# Mutating an antibody Fv against a Bacteroidota pyrophosphokinase

The target was 2-amino-4-hydroxy-6-hydroxymethyldihydropteridine pyrophosphokinase from Bacteroidota.

Target sequence: MDTHRCLLCMGSNSDGDLHLRHAREALTDAFPGIHFGMLMITDAVGSTYRSPFYNQLAVFSTDLPPEYIHRRCKKIEREEGRSREDKRTGIVKLDIDLLKYDRRILKKEDMKRDYILEGIKGM

Starting Fv, numbered sequentially along each chain: VH: EVQLVESGAEVKKPGSSVKVSCKASGDIFNNQALSWVRQAPGQGLEWMGGINLNRKTTNYAQKFQGRVTITADESTSTAYMELSSLRSEDTAVYYCARLLQILRPGKGGYYIMDVWGQGTTVTVSS VL: QSALTQPASVSGSLGQSVTISCTGSSSTIGDSSIVSWYQQHPGKAPNLMIYDKNRSFGVSNRFSGSKSGNTASLTISGLQAEDEADYYCSSNADPRHIVFGGGTKLTVL

Backbone model:
Amino acid sequence: MDTHRCLLCMGSNSDGDLHLRHAREALTDAFPGIHFGMLMITDAVGSTYRSPFYNQLAVFSTDLPPEYIHRRCKKIEREEGRSREDKRTGIVKLDIDLLKYDRRILKKEDMKRDYILEGIKGM
Amino acid sequence: EVQLVESGAEVKKPGSSVKVSCKASGDIFNNQALSWVRQAPGQGLEWMGGINLNRKTTNYAQKFQGRVTITADESTSTAYMELSSLRSEDTAVYYCARLLQILRPGKGGYYIMDVWGQGTTVTVSS
Amino acid sequence: QSALTQPASVSGSLGQSVTISCTGSSSTIGDSSIVSWYQQHPGKAPNLMIYDKNRSFGVSNRFSGSKSGNTASLTISGLQAEDEADYYCSSNADPRHIVFGGGTKLTVL
């Protein structure tokens, strides 16, 4: 079984210190050895969601495929209370995206954003 | 939910030093930056300097360069600000605050102070 | 002398709007600068209200920020008694890292 180097980004625009702490706990349980970057603040992309967002990157290694990682991230989001009603009002309690899996870039738009590039440098 | 708790009030003589502490709650001490801001009685806010806790780098306002030292102890999640050669003009409330970097396309390198401690009163008198 | 200039005081009546100005130079408040605003009630720590045009978490939409040329502005609409406080602008300064304005006392009549 090969191990794969992964990059996650997590963000919240509502009670972000709380929701990101819960996310760090859940991600640490799910992916032992995960390492978190600097806490940062960014604006929402577009006008759909409220600014500001707290954001934090994380890196880990796993033998799991991207589809499993994605499902686990979505489970953590749901457990934190992410809902359709919050989404309509521009609130994101927790958003976790797998950005990179080895050399495979899964979210090209996010990888070009300044805060992602700056966060990678801090890792 | 992050809280910054500062050490208690101090009374000092001119010429001495003071070392105040700032304990950060939560699990991300080394993933943050902190700064110190003081306020003399009836006066405005004055930035003294800050520390990036990940890189252990410090930056000080020119006015305080040579008199201020900011350090950190990871094992206790505590940062310290030491001000030497105290004068009566150093009588103030000393705040620690969390620095967050704001990133935007083409607008990197700006900071805000989103969480503040309660302040440490330092009185310098003979 | 502060690197950012604010009026010493402003006042307004309940329900009205006020604007507090913060003027710098091209090195402290320019096109790419981000100006933040802090509210401080007597005996309390400052509280972040605005950075650039964005409200900090939990801040009422009665507070808004703007910038034109070398001047940033904080506008408070629908004034309420609890808005009575001191207000400070802040920016990153070249070659300094952070500077504050001298502060503005807002009185609600």

All structures were modeled, and the binding effects estimated from them have not been tested experimentally.

## Round 1: H:p.Arg98Met + H:p.Arg104Lys

Two CDR-H3 arginines were replaced (H: and L: mark the binder's heavy and light chains; target residues have no prefix). H:Arg98 had formed a salt bridge with Asp17, and H:Arg104 with Asp43.

The variant was a poorer predicted binder than the starting Fv, which remained the template. Neither new residue held a steady contact, and the pose shifted. Methionine is uncharged and lysine has less reach than arginine, which probably cost both bridges.

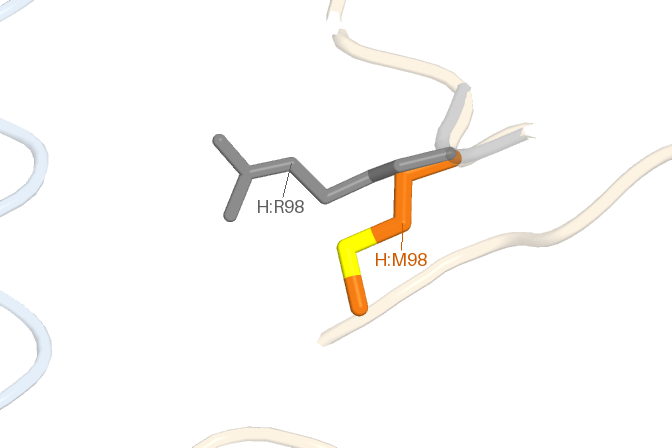
H:p.Arg98Met, with the old binder overlaid on the new pose, the old side chain gray and the new orange; target residues, blue in other close-ups, were too distant to draw. In every panel, a dashed line is a polar contact in that particular model; the text goes by what most predictions agree on, which may be fewer bonds.

## Round 2: H:p.Asp27Ser + L:p.Tyr51Asn

Small polar residues replaced H:Asp27, which had paired with Arg24 on a target helix, and framework residue L:Tyr51, which had rested against Ile41 and Pro52.

This gave a far poorer predicted binder. The serine only grazed Arg24, the asparagine made no lasting contact, and heavy-chain contacts with target Tyr54 disappeared. Lost charge pairing and lost aromatic packing could each have contributed.

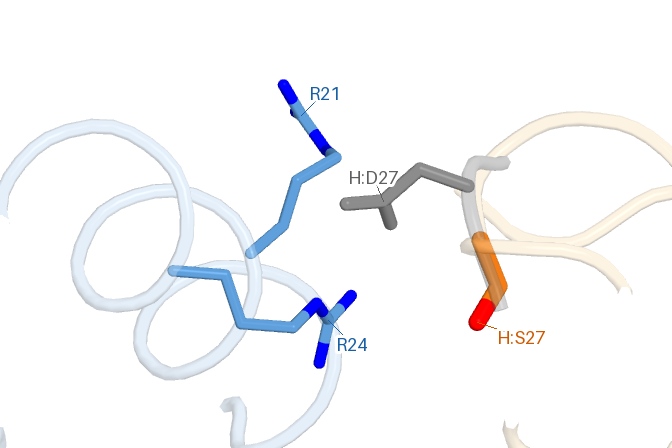
H:p.Asp27Ser beside target Arg21 and Arg24.

## Round 3: H:p.Arg98Asn + H:p.Leu103Trp

H:Arg98, the partner of Asp17, became asparagine, and H:Leu103 in CDR-H3 became tryptophan. The leucine had nestled against Met40, Tyr115 and Glu118, with a backbone hydrogen bond to Ile41.

The result was a much poorer predicted binder. It could not be placed reliably, so its contacts were unknown. The missing charge or crowding by the indole might have been responsible.

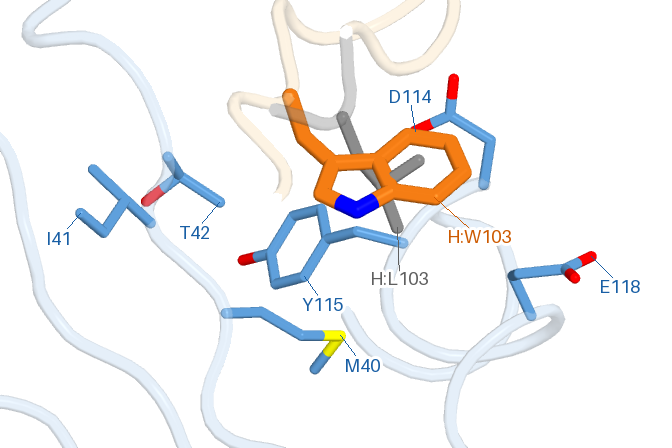
H:p.Leu103Trp with target Met40, Ile41, Tyr115 and Glu118.

## Round 4: H:p.Gln101Met + H:p.Leu103Phe

Methionine and phenylalanine replaced CDR-H3 residues that had bonded backbone to backbone with Ile41. The leucine had also touched Met40, Tyr115 and Glu118.

The variant was a comparable predicted binder, and the template stayed. Both backbone bonds survived, and the ring kept leucine's partners while reaching target Asp114. H:Arg55 gained a salt bridge with Glu118 while H:Arg104 lost its bridge with Asp43, so gains and losses may have canceled.

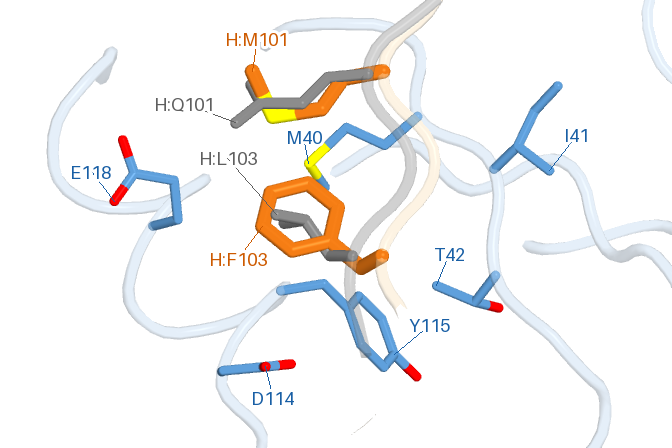
H:p.Gln101Met + H:p.Leu103Phe near target Met40, Ile41, Asp114 and Tyr115.

## Round 5: H:p.Gln32Val + H:p.Pro105Tyr

These mutations altered marginal contacts: H:Gln32 had brushed Met38, and H:Pro105 had just reached target Asp114.

Neither a better nor a poorer predicted binder emerged, and the pair was not kept. Valine skimmed Met38 and Leu39, while tyrosine found no stable partner. Apparently neither buried enough surface to matter.

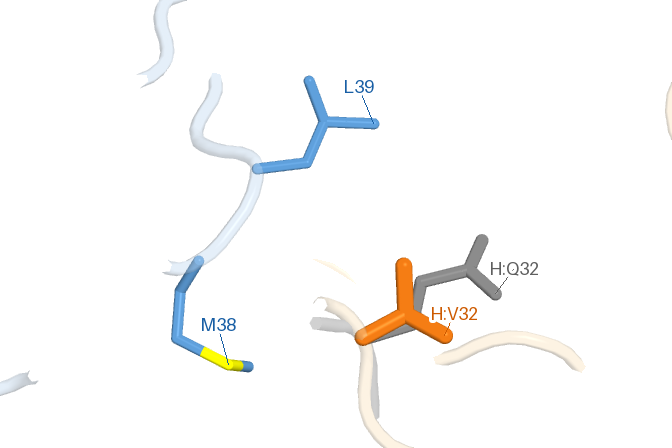
H:p.Gln32Val next to target Met38 and Leu39.

## Round 6: H:p.Gln32Phe + H:p.Asn54Gln

H:Gln32 in CDR-H1, lightly touching Met38, became aromatic. H:Asn54 in CDR-H2, packed against the same methionine, grew by one methylene.

Together they made a better predicted binder, which became the template. H:Gln54 hydrogen-bonded to the Phe36 backbone and lay against Gly37 and Met38, while H:Phe32 still only grazed Met38. Nearby, H:Ile28 moved from Arg24 to Phe36, and H:Asn31 traded a hydrogen bond with Gly37 for one with Gln56. Glutamine's reach plausibly suited this target loop, although neither mutation was tested alone.

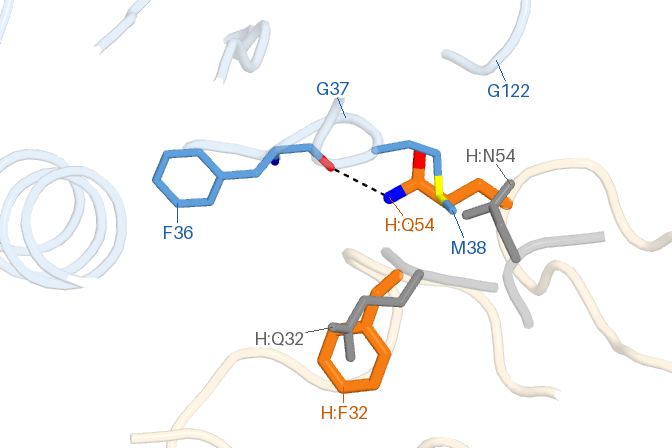
H:p.Gln32Phe + H:p.Asn54Gln with target Phe36, Gly37 and Met38.

## Round 7: H:p.Arg98Ile + H:p.Gly106Ser

Isoleucine replaced the arginine paired with Asp17. Serine replaced H:Gly106, whose backbone had hydrogen-bonded to target Asp114.

Against the new template, this was a far poorer predicted binder. Serine preserved the backbone bond, but isoleucine had no steady target contact, making the lost salt bridge the likelier cause.

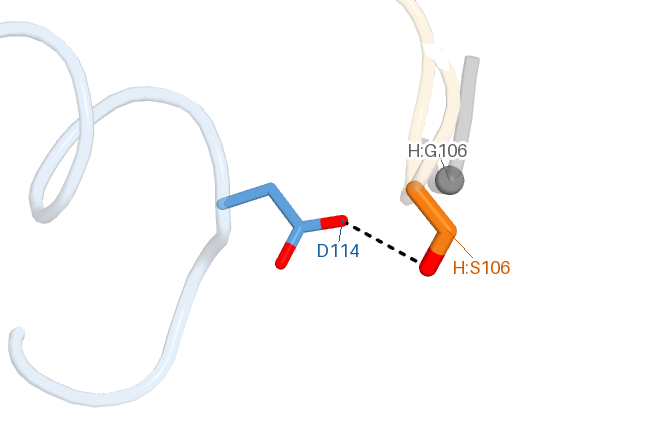
H:p.Gly106Ser beside target Asp114.

## Round 8: H:p.Arg98Pro + H:p.Leu100Glu

The arginine bridging to Asp17 became proline, and H:Leu100, which had covered Leu39 and Ile41, became glutamate.

A much poorer predicted binder resulted, with no dependable pose from which to read contacts. Proline removed a charge and may have distorted CDR-H3, while a carboxylate would be costly to bury against hydrophobic residues.

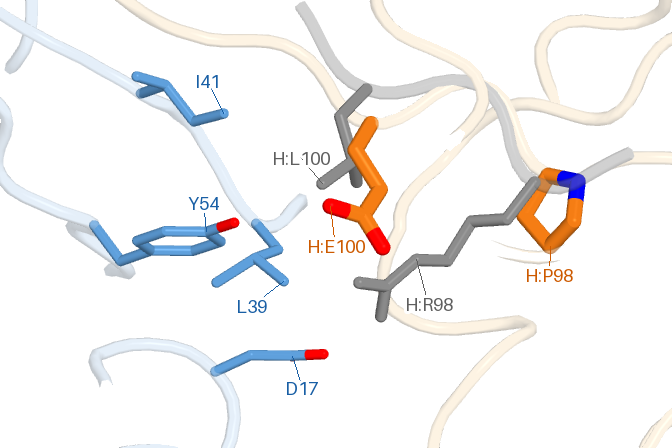
H:p.Arg98Pro + H:p.Leu100Glu overlaid on the template's pose, with target Asp17, Leu39, Ile41 and Tyr54.

## Round 9: H:p.Arg55Gln + H:p.Asp114Phe

Two charges were removed. In the template, H:Arg55 had formed a salt bridge with Glu118, and H:Asp114 had sat near the similarly charged Asp17.

The variant proved a far poorer predicted binder. Its placement was too uncertain for contacts to explain why. Any relief of repulsion was perhaps outweighed by the lost bridge or by a bulky ring at the base of CDR-H3.

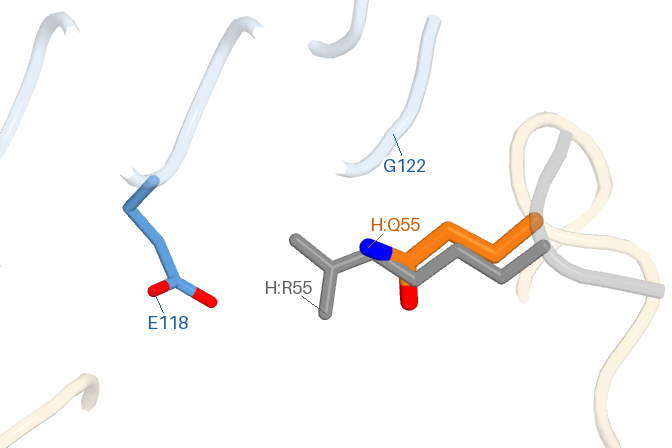
H:p.Arg55Gln overlaid on the template's pose, with target Glu118 and Gly122.

## Round 10: H:p.Ile102Val + L:p.Asn54His

H:Ile102, in contact with Ile41, was shortened by one carbon. L:Asn54 in CDR-L2, resting on Pro52, became histidine.

This pair yielded a better predicted binder and was carried forward as the template. Valine retained Ile41, and histidine touched Ser51 as well as Pro52. The ring's wider coverage of that loop may have helped, though its effect could not be separated from valine's.

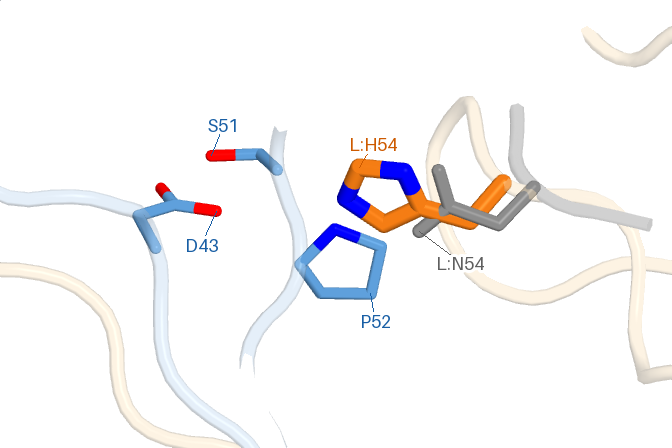
L:p.Asn54His with target Asp43, Ser51 and Pro52.

## Round 11: H:p.Asn52Gln + H:p.Leu103Pro

H:Asn52, which had touched Met38, was lengthened. Proline replaced H:Leu103, which had bonded to the Ile41 backbone and leaned on Tyr115 and Glu118.

The outcome was a poorer predicted binder. The pose shifted and glutamine lost Met38. Proline contacted Met40, Thr42, Tyr115 and Glu118, but the Ile41 bond vanished, probably because proline has no amide hydrogen to donate.

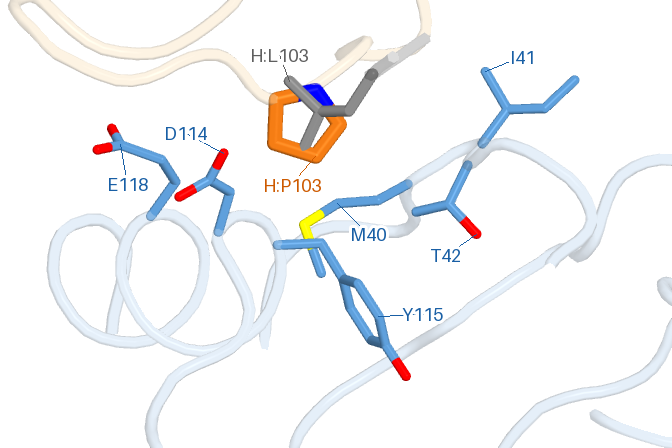
H:p.Leu103Pro among target Met40, Ile41, Thr42, Tyr115 and Glu118.

## Round 12: H:p.Gln54Arg + H:p.Leu103Phe

Arginine replaced the glutamine lying along Phe36, Gly37 and Met38. Phenylalanine again replaced the leucine contacting Ile41, Tyr115 and Glu118.

This combination was a poorer predicted binder than the template. Phenylalanine kept leucine's contacts and added Met40. Arginine held Phe36 and Gly37, but both it and H:Asn52 lost Met38. Since phenylalanine had been tolerated in round 4, arginine was the likelier cause, although the templates differed.

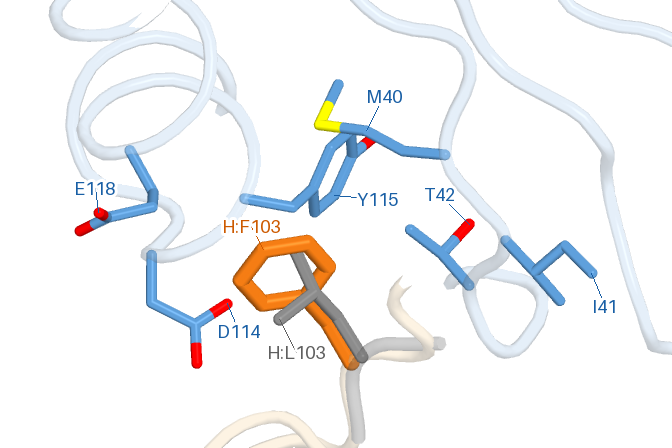
H:p.Leu103Phe near target Met40, Ile41, Tyr115 and Glu118.

## Round 13: H:p.Leu103Thr + L:p.Tyr51Thr

Threonine replaced both H:Leu103, whose side chain had met Tyr115 and Glu118, and L:Tyr51, which had covered Ile41 and Pro52.

The mutations produced a far poorer predicted binder. H:Thr103 kept Glu118 and made backbone bonds to Ile41 and Asp43, but lost Tyr115. L:Thr51 had no persistent contact. The extra hydrogen bonding apparently could not offset the lost nonpolar packing.

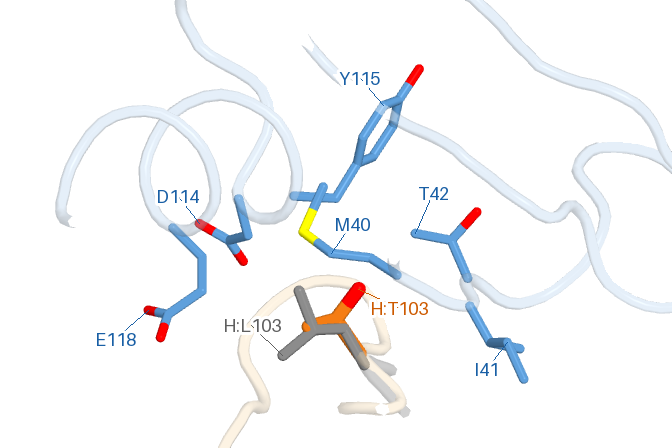
H:p.Leu103Thr with target Ile41, Thr42, Tyr115 and Glu118.

## Round 14: L:p.Tyr51Leu + L:p.His54Met

Flexible nonpolar side chains replaced two rings: L:Tyr51 over Ile41 and Pro52, and L:His54 over Ser51 and Pro52.

The variant was a poorer predicted binder. Both residues kept Pro52, but leucine lost Ile41 and methionine exchanged Ser51 for Asp43. Flat rings may have fitted this surface better.

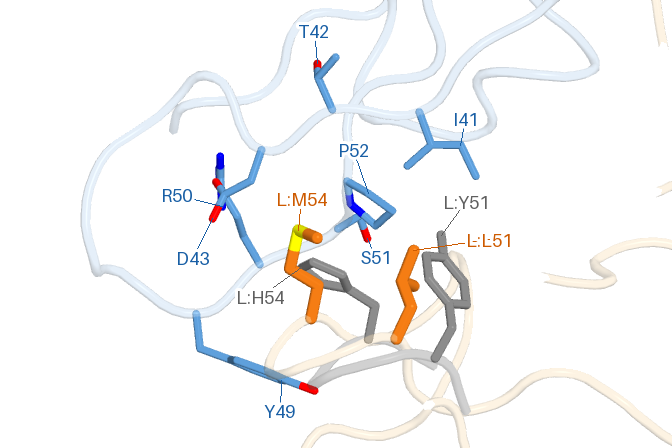
L:p.Tyr51Leu + L:p.His54Met beside target Ile41, Asp43, Ser51 and Pro52.

## Final design: H:p.Gln32Phe + H:p.Asn54Gln + H:p.Ile102Val + L:p.Asn54His

The round 10 template was the best overall. It was a far better predicted binder than the starting Fv, with a confidently modeled interface.

Final sequence: VH: EVQLVESGAEVKKPGSSVKVSCKASGDIFNNFALSWVRQAPGQGLEWMGGINLQRKTTNYAQKFQGRVTITADESTSTAYMELSSLRSEDTAVYYCARLLQVLRPGKGGYYIMDVWGQGTTVTVSS VL: QSALTQPASVSGSLGQSVTISCTGSSSTIGDSSIVSWYQQHPGKAPNLMIYDKHRSFGVSNRFSGSKSGNTASLTISGLQAEDEADYYCSSNADPRHIVFGGGTKLTVL

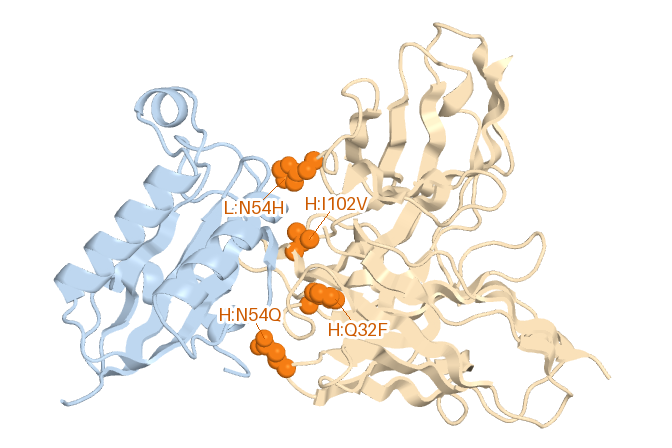
The whole final complex, with the target pale blue, the binder pale orange and side chains differing from the start as orange spheres.

## What the predictions favored

The models favored a CDR-H3 running along the target strand at Ile41, with backbone bonds from H:Gln101 and H:Leu103 and nonpolar packing from H:Leu100 and H:Val102. Leucine suited H:103, and phenylalanine seemed tolerable. Around this core, they favored H:Arg98 opposite Asp17, H:Asp27 opposite Arg24 and the L:Tyr51 ring over Ile41 and Pro52. Gains accompanied modestly larger side chains at target loops: glutamine at H:54 and histidine at L:54.

Because mutations always came in pairs, these preferences remained inferences. The predictions argued most consistently against replacing H:Arg98 or L:Tyr51. They also disfavored variants with tryptophan, proline or threonine at H:103, glutamate at H:100, arginine at H:54, or the joint loss of H:Arg55 and H:Asp114.